# A nanobody against a TCTP domain-containing protein

The target was a TCTP domain-containing protein from Pentapetalae: MIVYEDIISGDELLSDSYRCDELFNGCLWEVEGKWVVKGGHIEVDIGANPSAEGGEDDEVVGDEEGIKVVDIVDNFRLQEQPAYDKKQFIAWVKRYIKNLTAKLEGHKADEFKKNVEAATKFLMSKLNDLQFFVGESMHDDGATVMAYYKDGATDPTFLYFAHGLKGVKH

The starting nanobody, numbered sequentially rather than by an antibody scheme, was: QVQLQESGGGLVQAGGSLRLSCVASGRLSSSNRMVWFRQAPGKERKFVAAIRRESISYAESVKGRFTISRDNAKNTVHLQMNSLKPEDTAVYYCHSERMYPPLIYWGKGTQVTVSS

Predicted structure:
Amino acid sequence: MIVYEDIISGDELLSDSYRCDELFNGCLWEVEGKWVVKGGHIEVDIGANPSAEGGEDDEVVGDEEGIKVVDIVDNFRLQEQPAYDKKQFIAWVKRYIKNLTAKLEGHKADEFKKNVEAATKFLMSKLNDLQFFVGESMHDDGATVMAYYKDGATDPTFLYFAHGLKGVKH
Amino acid sequence: QVQLQESGGGLVQAGGSLRLSCVASGRLSSSNRMVWFRQAPGKERKFVAAIRRESISYAESVKGRFTISRDNAKNTVHLQMNSLKPEDTAVYYCHSERMYPPLIYWGKGTQVTVSS
């Protein structure tokens, strides 16, 4: 299993157990999260109606056998941050690009620089929809993981700056 | 603890309109995602519409006919349903979610029946 760590903070942010699509020549990774049940019945509820846990009577409230969480947020203990307005996001991205470029070498730094403007414009187009997360340590300079819902989706999509991640074999 | 209460369901003829409301009885962040789902008998619960801040989305089957809106001052979300079809018949559920800390609330549902 490969765990993806933030090259700046060392926080664990993702693993290769999640399907990952590349955007902008691999500058962004797009990863589908899922609302999952966390509790004692996860393995035994294969054949049951999934909607029963989400929409019914007393089992929804107090004595529910599990709590729904977003898998990526729960598994990597991501910490939600306040939303950025346009100015704040541009300032963060400029700082992150500078810090990340200083840690990347040669070819990787060139790839990142080549594609990061297009990736940033994409993120800006979704800015009001984005939820922002940092790793467990809440490092000031570390990566920001961004989430939103695609049109019609019931599960969130997560976006990572791929060049900020380092794969570590576990 | 937050409770969600739907209202505005009922029986309507095809081509008619209904307006659903969902009132939250506790404090919700204005950035919580508010969602309408529906469930026809014997079928899975399906997404209808969602609103979070200024972001609105619709299922393809309801685009142009349904409109979601939110009144943050009253902790209320509305679903205006126009040009109703028999296939819109379902229990409509209001849903609120927040990813961190993870909190999910469901309403009890309101029945919508569209007769031909």

All structures and outcomes here were predicted by computer, and none was tested experimentally.

## CDR3 positions 100 and 104

The first mutant had valine in place of Tyr100 and methionine in place of Ile104, both in CDR3. Tyr100 had hydrogen-bonded to the target's Gln79 and rested against Gln79 and Glu80, while Ile104 lay on the target's Trp35 and Lys68. The complex was predicted to bind far more tightly, and this mutant became the incumbent, the best design so far. Val100 kept only the Glu80 contact, Met104 retained isoleucine's partners, and a shift in pose brought the binder's Met99 against the target's Tyr149. A smaller residue at 100 or a more flexible one at 104 may have let the loop settle better.

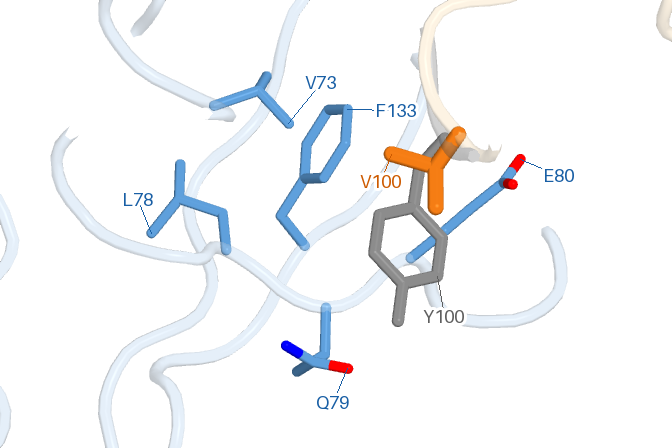
Valine in place of Tyr100 near the target's Gln79 and Glu80, with the old side chain gray, the new one orange and target residues blue. In every panel, a dashed line is a polar contact in that particular model; the discussion ignores those that don't recur across predictions.

Next came glycine in place of Val100, which touched the target's Glu80, and glutamine in place of Met104, which touched its Trp35 and Lys68. The pair amounted to a large downgrade in predicted binding. The mutant could not be placed reliably on the target. Both swaps removed nonpolar surface, and glycine may also have loosened the loop.

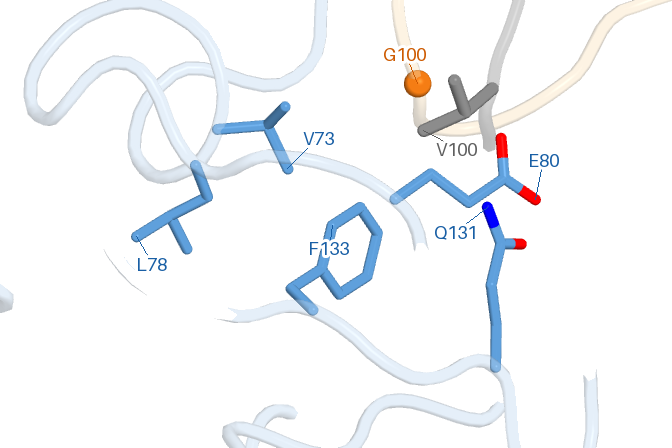
Glycine in place of Val100, with the target's Val73, Glu80 and Phe133.

## CDR2 position 57

Threonine was tried in place of Ser57, a CDR2 residue that only grazed the target's Asp151. Against the incumbent, its predicted binding was judged better, and the swap was kept. Thr57 made no lasting contact with the target, the pose moved, and the binder's Arg33 lost its hydrogen bond to the backbone of the target's Ala153. These contacts did not explain the gain.

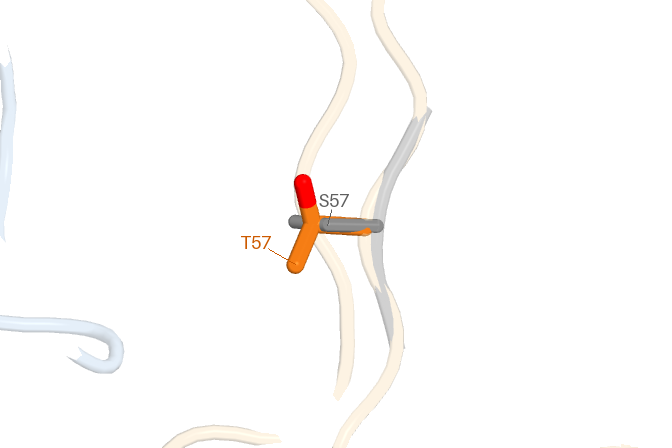
Threonine in place of Ser57, with the old binder laid onto the new pose and no target residue near enough to draw.

## CDR3 and CDR1 along the target's strands

The following mutant carried glycine in place of Pro102, which sat against Val69 on a target strand. This complex was predicted to bind far less tightly than the incumbent. Gly102 merely brushed the target's Trp35, Gly66, Ile67 and Lys68, and the pose shifted so that the binder's Val100 met the target's Phe133. Proline's ring probably supplied both a nonpolar contact and a stiff backbone, and glycine offers neither.

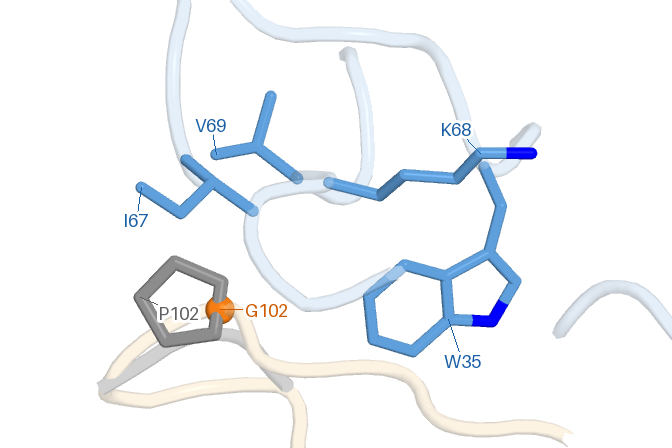
Glycine in place of Pro102, with the target's Trp35, Lys68 and Val69.

Tyrosine was then put in place of Leu103, which lightly touched the target's Trp35 and Lys68. The swap was a severe downgrade to modelled binding, and no dependable pose emerged. Although leucine made little contact, a bulky ring here may have crowded the interface or reshaped the loop.

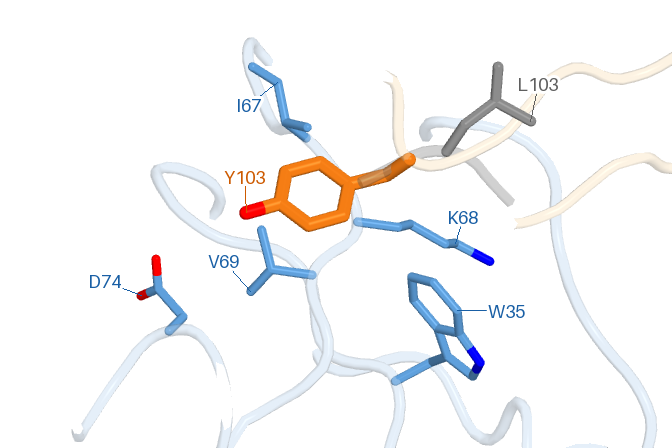
Tyrosine in place of Leu103, with the target's Trp35, Lys68 and Val69.

Another mutant combined isoleucine in place of Met99 with serine in place of Pro102. Met99 nestled among the target's Val70, Phe133, Tyr149 and Pro156, and Pro102 lay on its Val69. Computed binding was judged much worse than the incumbent's, with the position of the binder left uncertain. Branched isoleucine may not have followed methionine's path into that hydrophobic patch, and serine lacked proline's rigidity. Either could have been responsible.

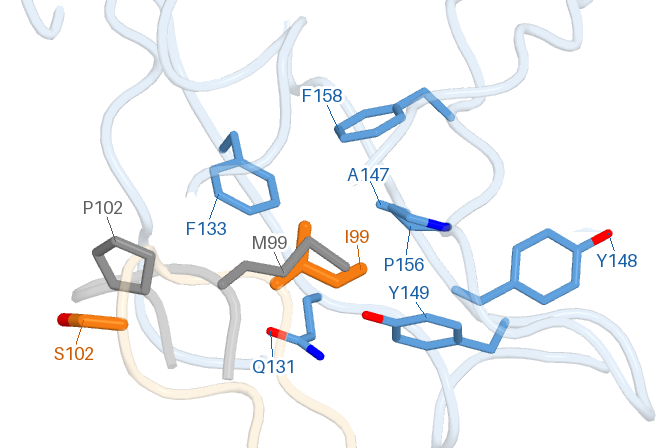
Isoleucine in place of Met99 and serine in place of Pro102, with the target's Phe133, Tyr149 and Pro156.

Glycine in place of Arg98 was paired with tyrosine in place of Leu103. Both old residues skimmed the target's Trp35, and Leu103 also skimmed its Lys68. The mutant was expected to bind far more weakly than the incumbent and had no reliable pose. Tyr103 had done the same alone, so this revealed little about Gly98.

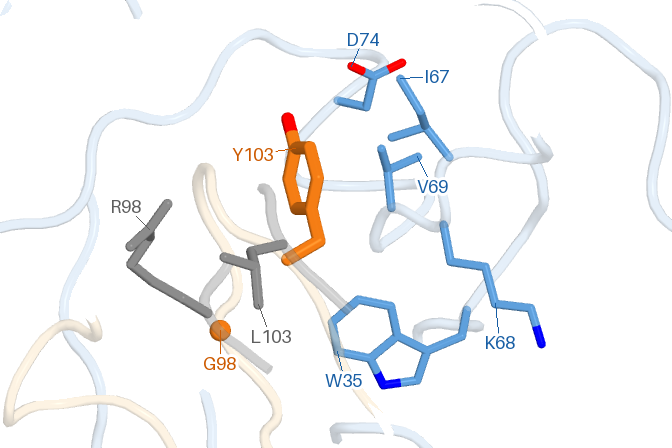
Tyrosine in place of Leu103 and glycine in place of Arg98, with the target's Trp35 and Lys68.

Glycine in place of Arg98 was also tried with arginine in place of Met99, altering both the light touch on the target's Trp35 and the residue lodged against its Val70, Phe133, Tyr149 and Pro156. The combination was a major downgrade in predicted binding, without a convincing bound arrangement. Burying a charge among nonpolar side chains is costly, which made Arg99 a plausible cause, though glycine could have contributed.

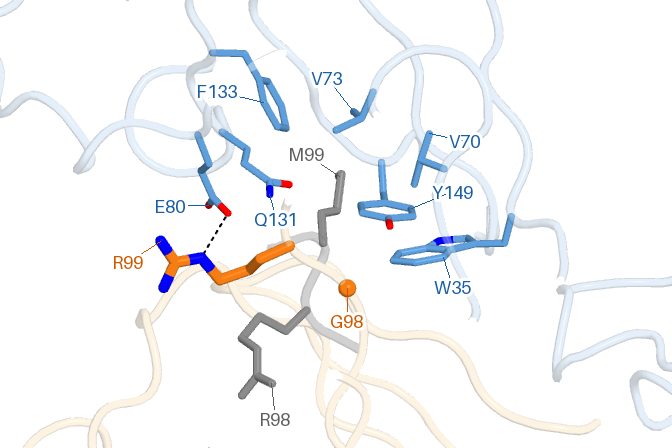
Arginine in place of Met99 and glycine in place of Arg98, with the target's Trp35, Val70, Phe133 and Tyr149.

The next mutant had tryptophan in place of Arg33, a CDR1 residue lying against the target's Tyr149, and valine in place of Pro102, the partner of the target's Val69. Its predicted binding was rated far below the incumbent's, and its placement was unresolved. Valine kept nonpolar character without proline's backbone constraint, while tryptophan put a rigid ring system where a flexible chain had been. Their effects could not be separated.

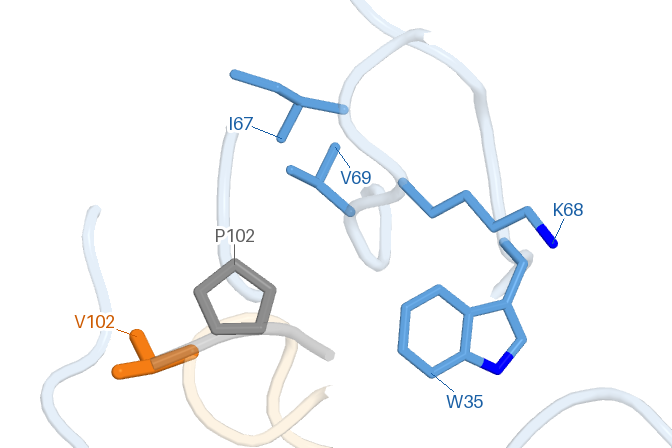
Valine in place of Pro102, with the target's Trp35, Lys68 and Val69.

## CDR3 beside the target's Glu80, Tyr149 and Trp35

Lysine was tested in place of Val100, which rested on the target's Glu80. The complex was predicted to bind about as tightly as the incumbent, and valine stayed. In a shifted pose, Lys100 lay against the target's Val73 and Glu80 and hydrogen-bonded to the backbone of its Leu78. The cost of ordering and partly dehydrating a long charged side chain may have offset the added contacts.

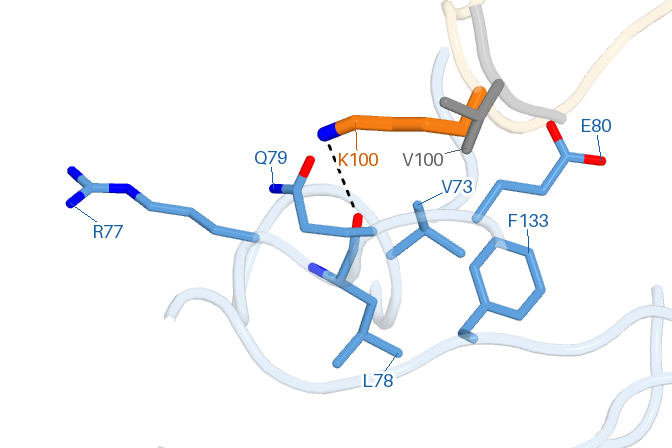
Lysine in place of Val100, with the target's Val73, Leu78 and Glu80.

Tyrosine was then tried in place of Glu97, which touched the target's Trp35 and Tyr149 and hydrogen-bonded to the latter. This was a steep downgrade to computed binding, leaving no trustworthy pose. A carboxylate is a good acceptor for a tyrosine hydroxyl, and the large neutral ring probably could not reproduce that bond in the available space.

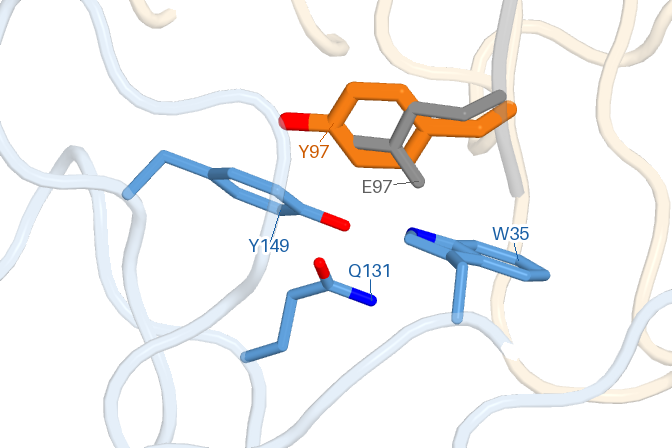
Tyrosine in place of Glu97, with the target's Trp35, Gln131 and Tyr149.

A further mutant carried isoleucine in place of Pro102, on the target's Val69, and phenylalanine in place of Leu103, at the fringe of its Trp35 and Lys68. Modelled binding was judged far worse than the incumbent's, and the binder could not be positioned with confidence. The result echoed the earlier losses on removing proline or adding a ring at 103, without distinguishing between them.

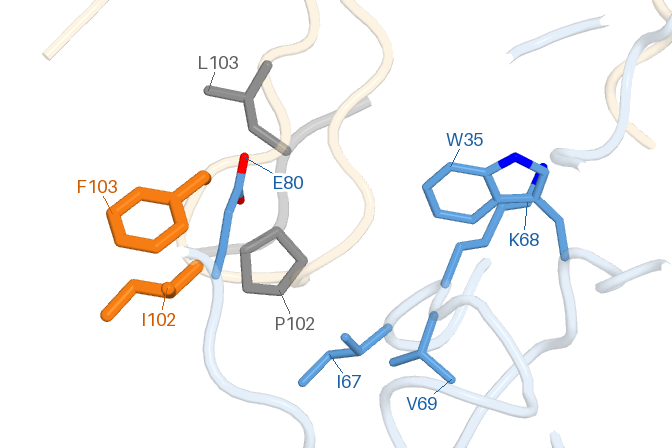
Isoleucine in place of Pro102 and phenylalanine in place of Leu103, with the target's Trp35, Lys68 and Val69.

Aspartate in place of Glu97 came together with glutamate in place of Leu103. Glu97 contacted the target's Trp35 and hydrogen-bonded to its Tyr149, while Leu103 grazed its Trp35 and Lys68. The complex was predicted to bind more tightly, and the mutant became the incumbent. Asp97 kept the hydrogen bond and the Trp35 contact but no longer leaned on Tyr149, and Glu103 just brushed Trp35. Elsewhere, the binder's Arg33 regained its bond to the backbone of the target's Ala153, and its Phe47 and Met99 met the target's Asp151 and Gln131, respectively. A shorter acid may have let the surfaces fit more closely, but neither swap was tested alone.

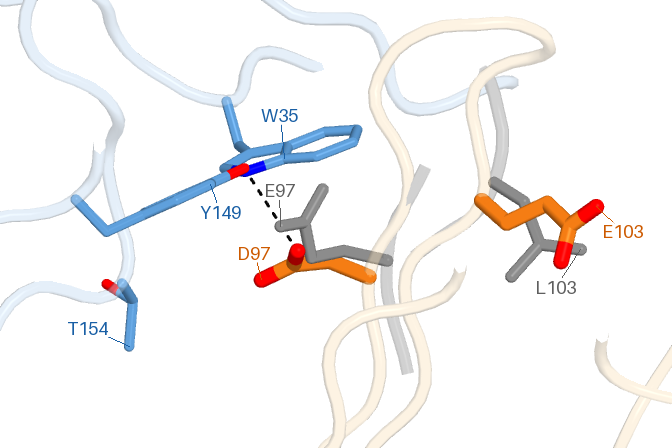
Aspartate in place of Glu97 and glutamate in place of Leu103, with the target's Trp35, Tyr149 and Thr154.

## The CDR contacts around the target's Gln131, Lys68 and Tyr149

In CDR2, lysine in place of Arg52 was combined with tryptophan in place of Tyr58. Arg52 lay against the target's Gln131, and Tyr58 had no persistent target contact. The pair was a large downgrade to predicted binding. Lys52 hydrogen-bonded to Gln131 and Trp58 grazed the target's Asp151, but the binder's Met99 lost touch with the target's Tyr149. The new bond may have been poor compensation for arginine's broad, flat surface, or tryptophan may have disturbed the fit.

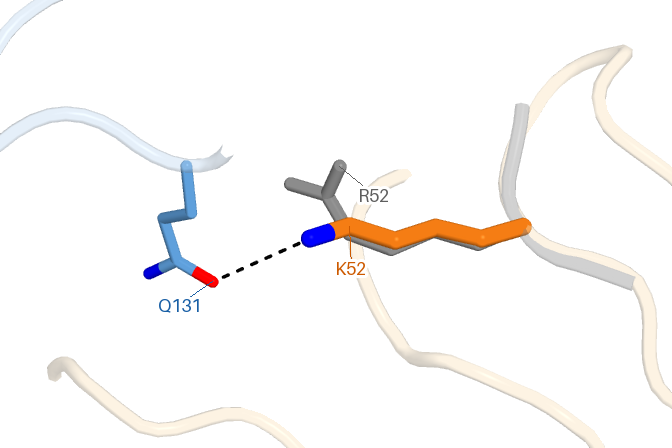
Lysine in place of Arg52 beside the target's Gln131, with the old binder laid onto the new pose.

Leucine in place of Glu103, which skimmed the target's Trp35, was tried with glutamine in place of Met104, which lay on its Trp35 and Lys68. Against the incumbent, computed binding was judged worse. Leu103 touched Trp35 just as lightly, and Gln104 kept both of methionine's partners while adding a hydrogen bond to Lys68. A polar amide may have suited the indole ring less well than methionine did, although losing the acid at 103 could also have mattered.

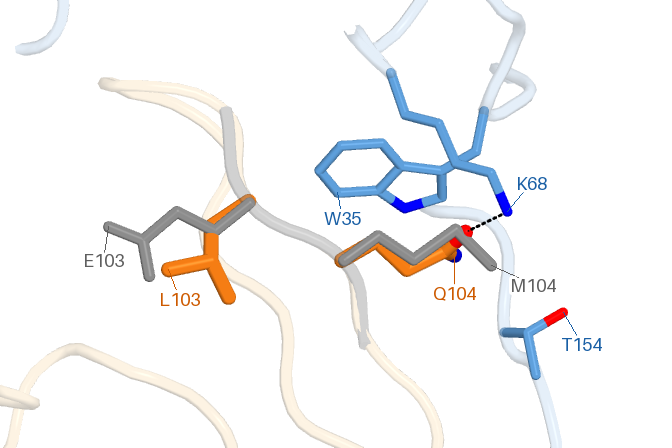
Glutamine in place of Met104 and leucine in place of Glu103, with the target's Trp35 and Lys68.

Tyrosine in place of Arg33 was paired with phenylalanine in place of Arg98. Arg33 rested on the target's Tyr149 and hydrogen-bonded to its Ala153 backbone, while Arg98 only brushed its Trp35. The complex was predicted to bind far less tightly than the incumbent, and no reliable pose was found. Tyrosine may have been unable to mimic arginine's reach to the backbone, but the ring at 98 was an equally possible cause.

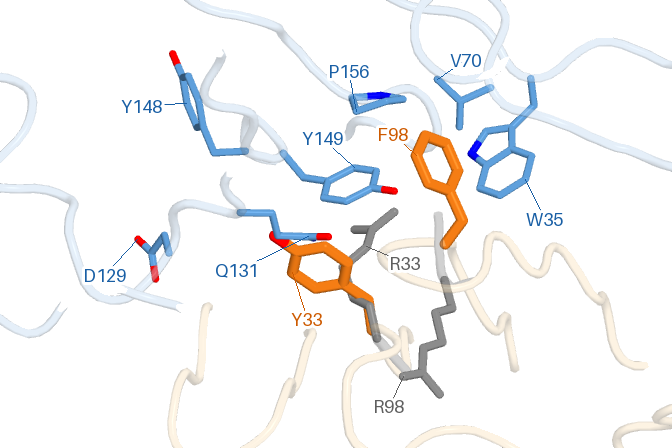
Tyrosine in place of Arg33 and phenylalanine in place of Arg98, laid onto the earlier design's pose, with the target's Trp35 and Tyr149.

## What the target wants

The best design carried Thr57, Asp97, Val100, Glu103 and Met104. It had a confidently modelled interface and was predicted to bind far better than the starting nanobody.

Its sequence was: QVQLQESGGGLVQAGGSLRLSCVASGRLSSSNRMVWFRQAPGKERKFVAAIRRESITYAESVKGRFTISRDNAKNTVHLQMNSLKPEDTAVYYCHSDRMVPPEMYWGKGTQVTVSS

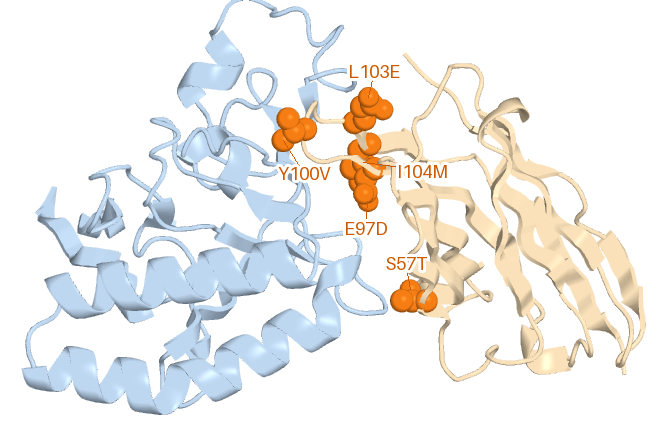
The final complex, with the target pale blue, the binder pale orange and the side chains that differ from the start as orange spheres.

The predictions favored an interface built around CDR3. It had methionine at 99 among the target's Val70, Gln131, Phe133, Tyr149 and Pro156, a carboxylate at 97 bonded to the target's Tyr149, and proline at 102 on its Val69. Methionine at 104 covered the target's Trp35 and Lys68, while position 100, beside its Glu80, accepted valine or lysine about equally.

Outside CDR3, the favored design kept Arg33 against the target's Tyr149 and Ala153, and Arg52 against its Gln131, though these arginines were changed only in paired swaps. The binder's Ser55 hydrogen-bonded to the target's Asp129, and framework residues Phe37, Phe47 and Trp106 lay along the target loop from Asp151 to Thr154, but none of these was varied.

The predictions most clearly disfavored tyrosine at 97 or 103 and glycine at 102. Every other mutant that lost Pro102, Met99 or Arg98 also fared much worse, always with a second swap present. An added hydrogen bond was no guarantee of better predicted binding, and preserving the loop's shape and nonpolar fit appeared to matter more.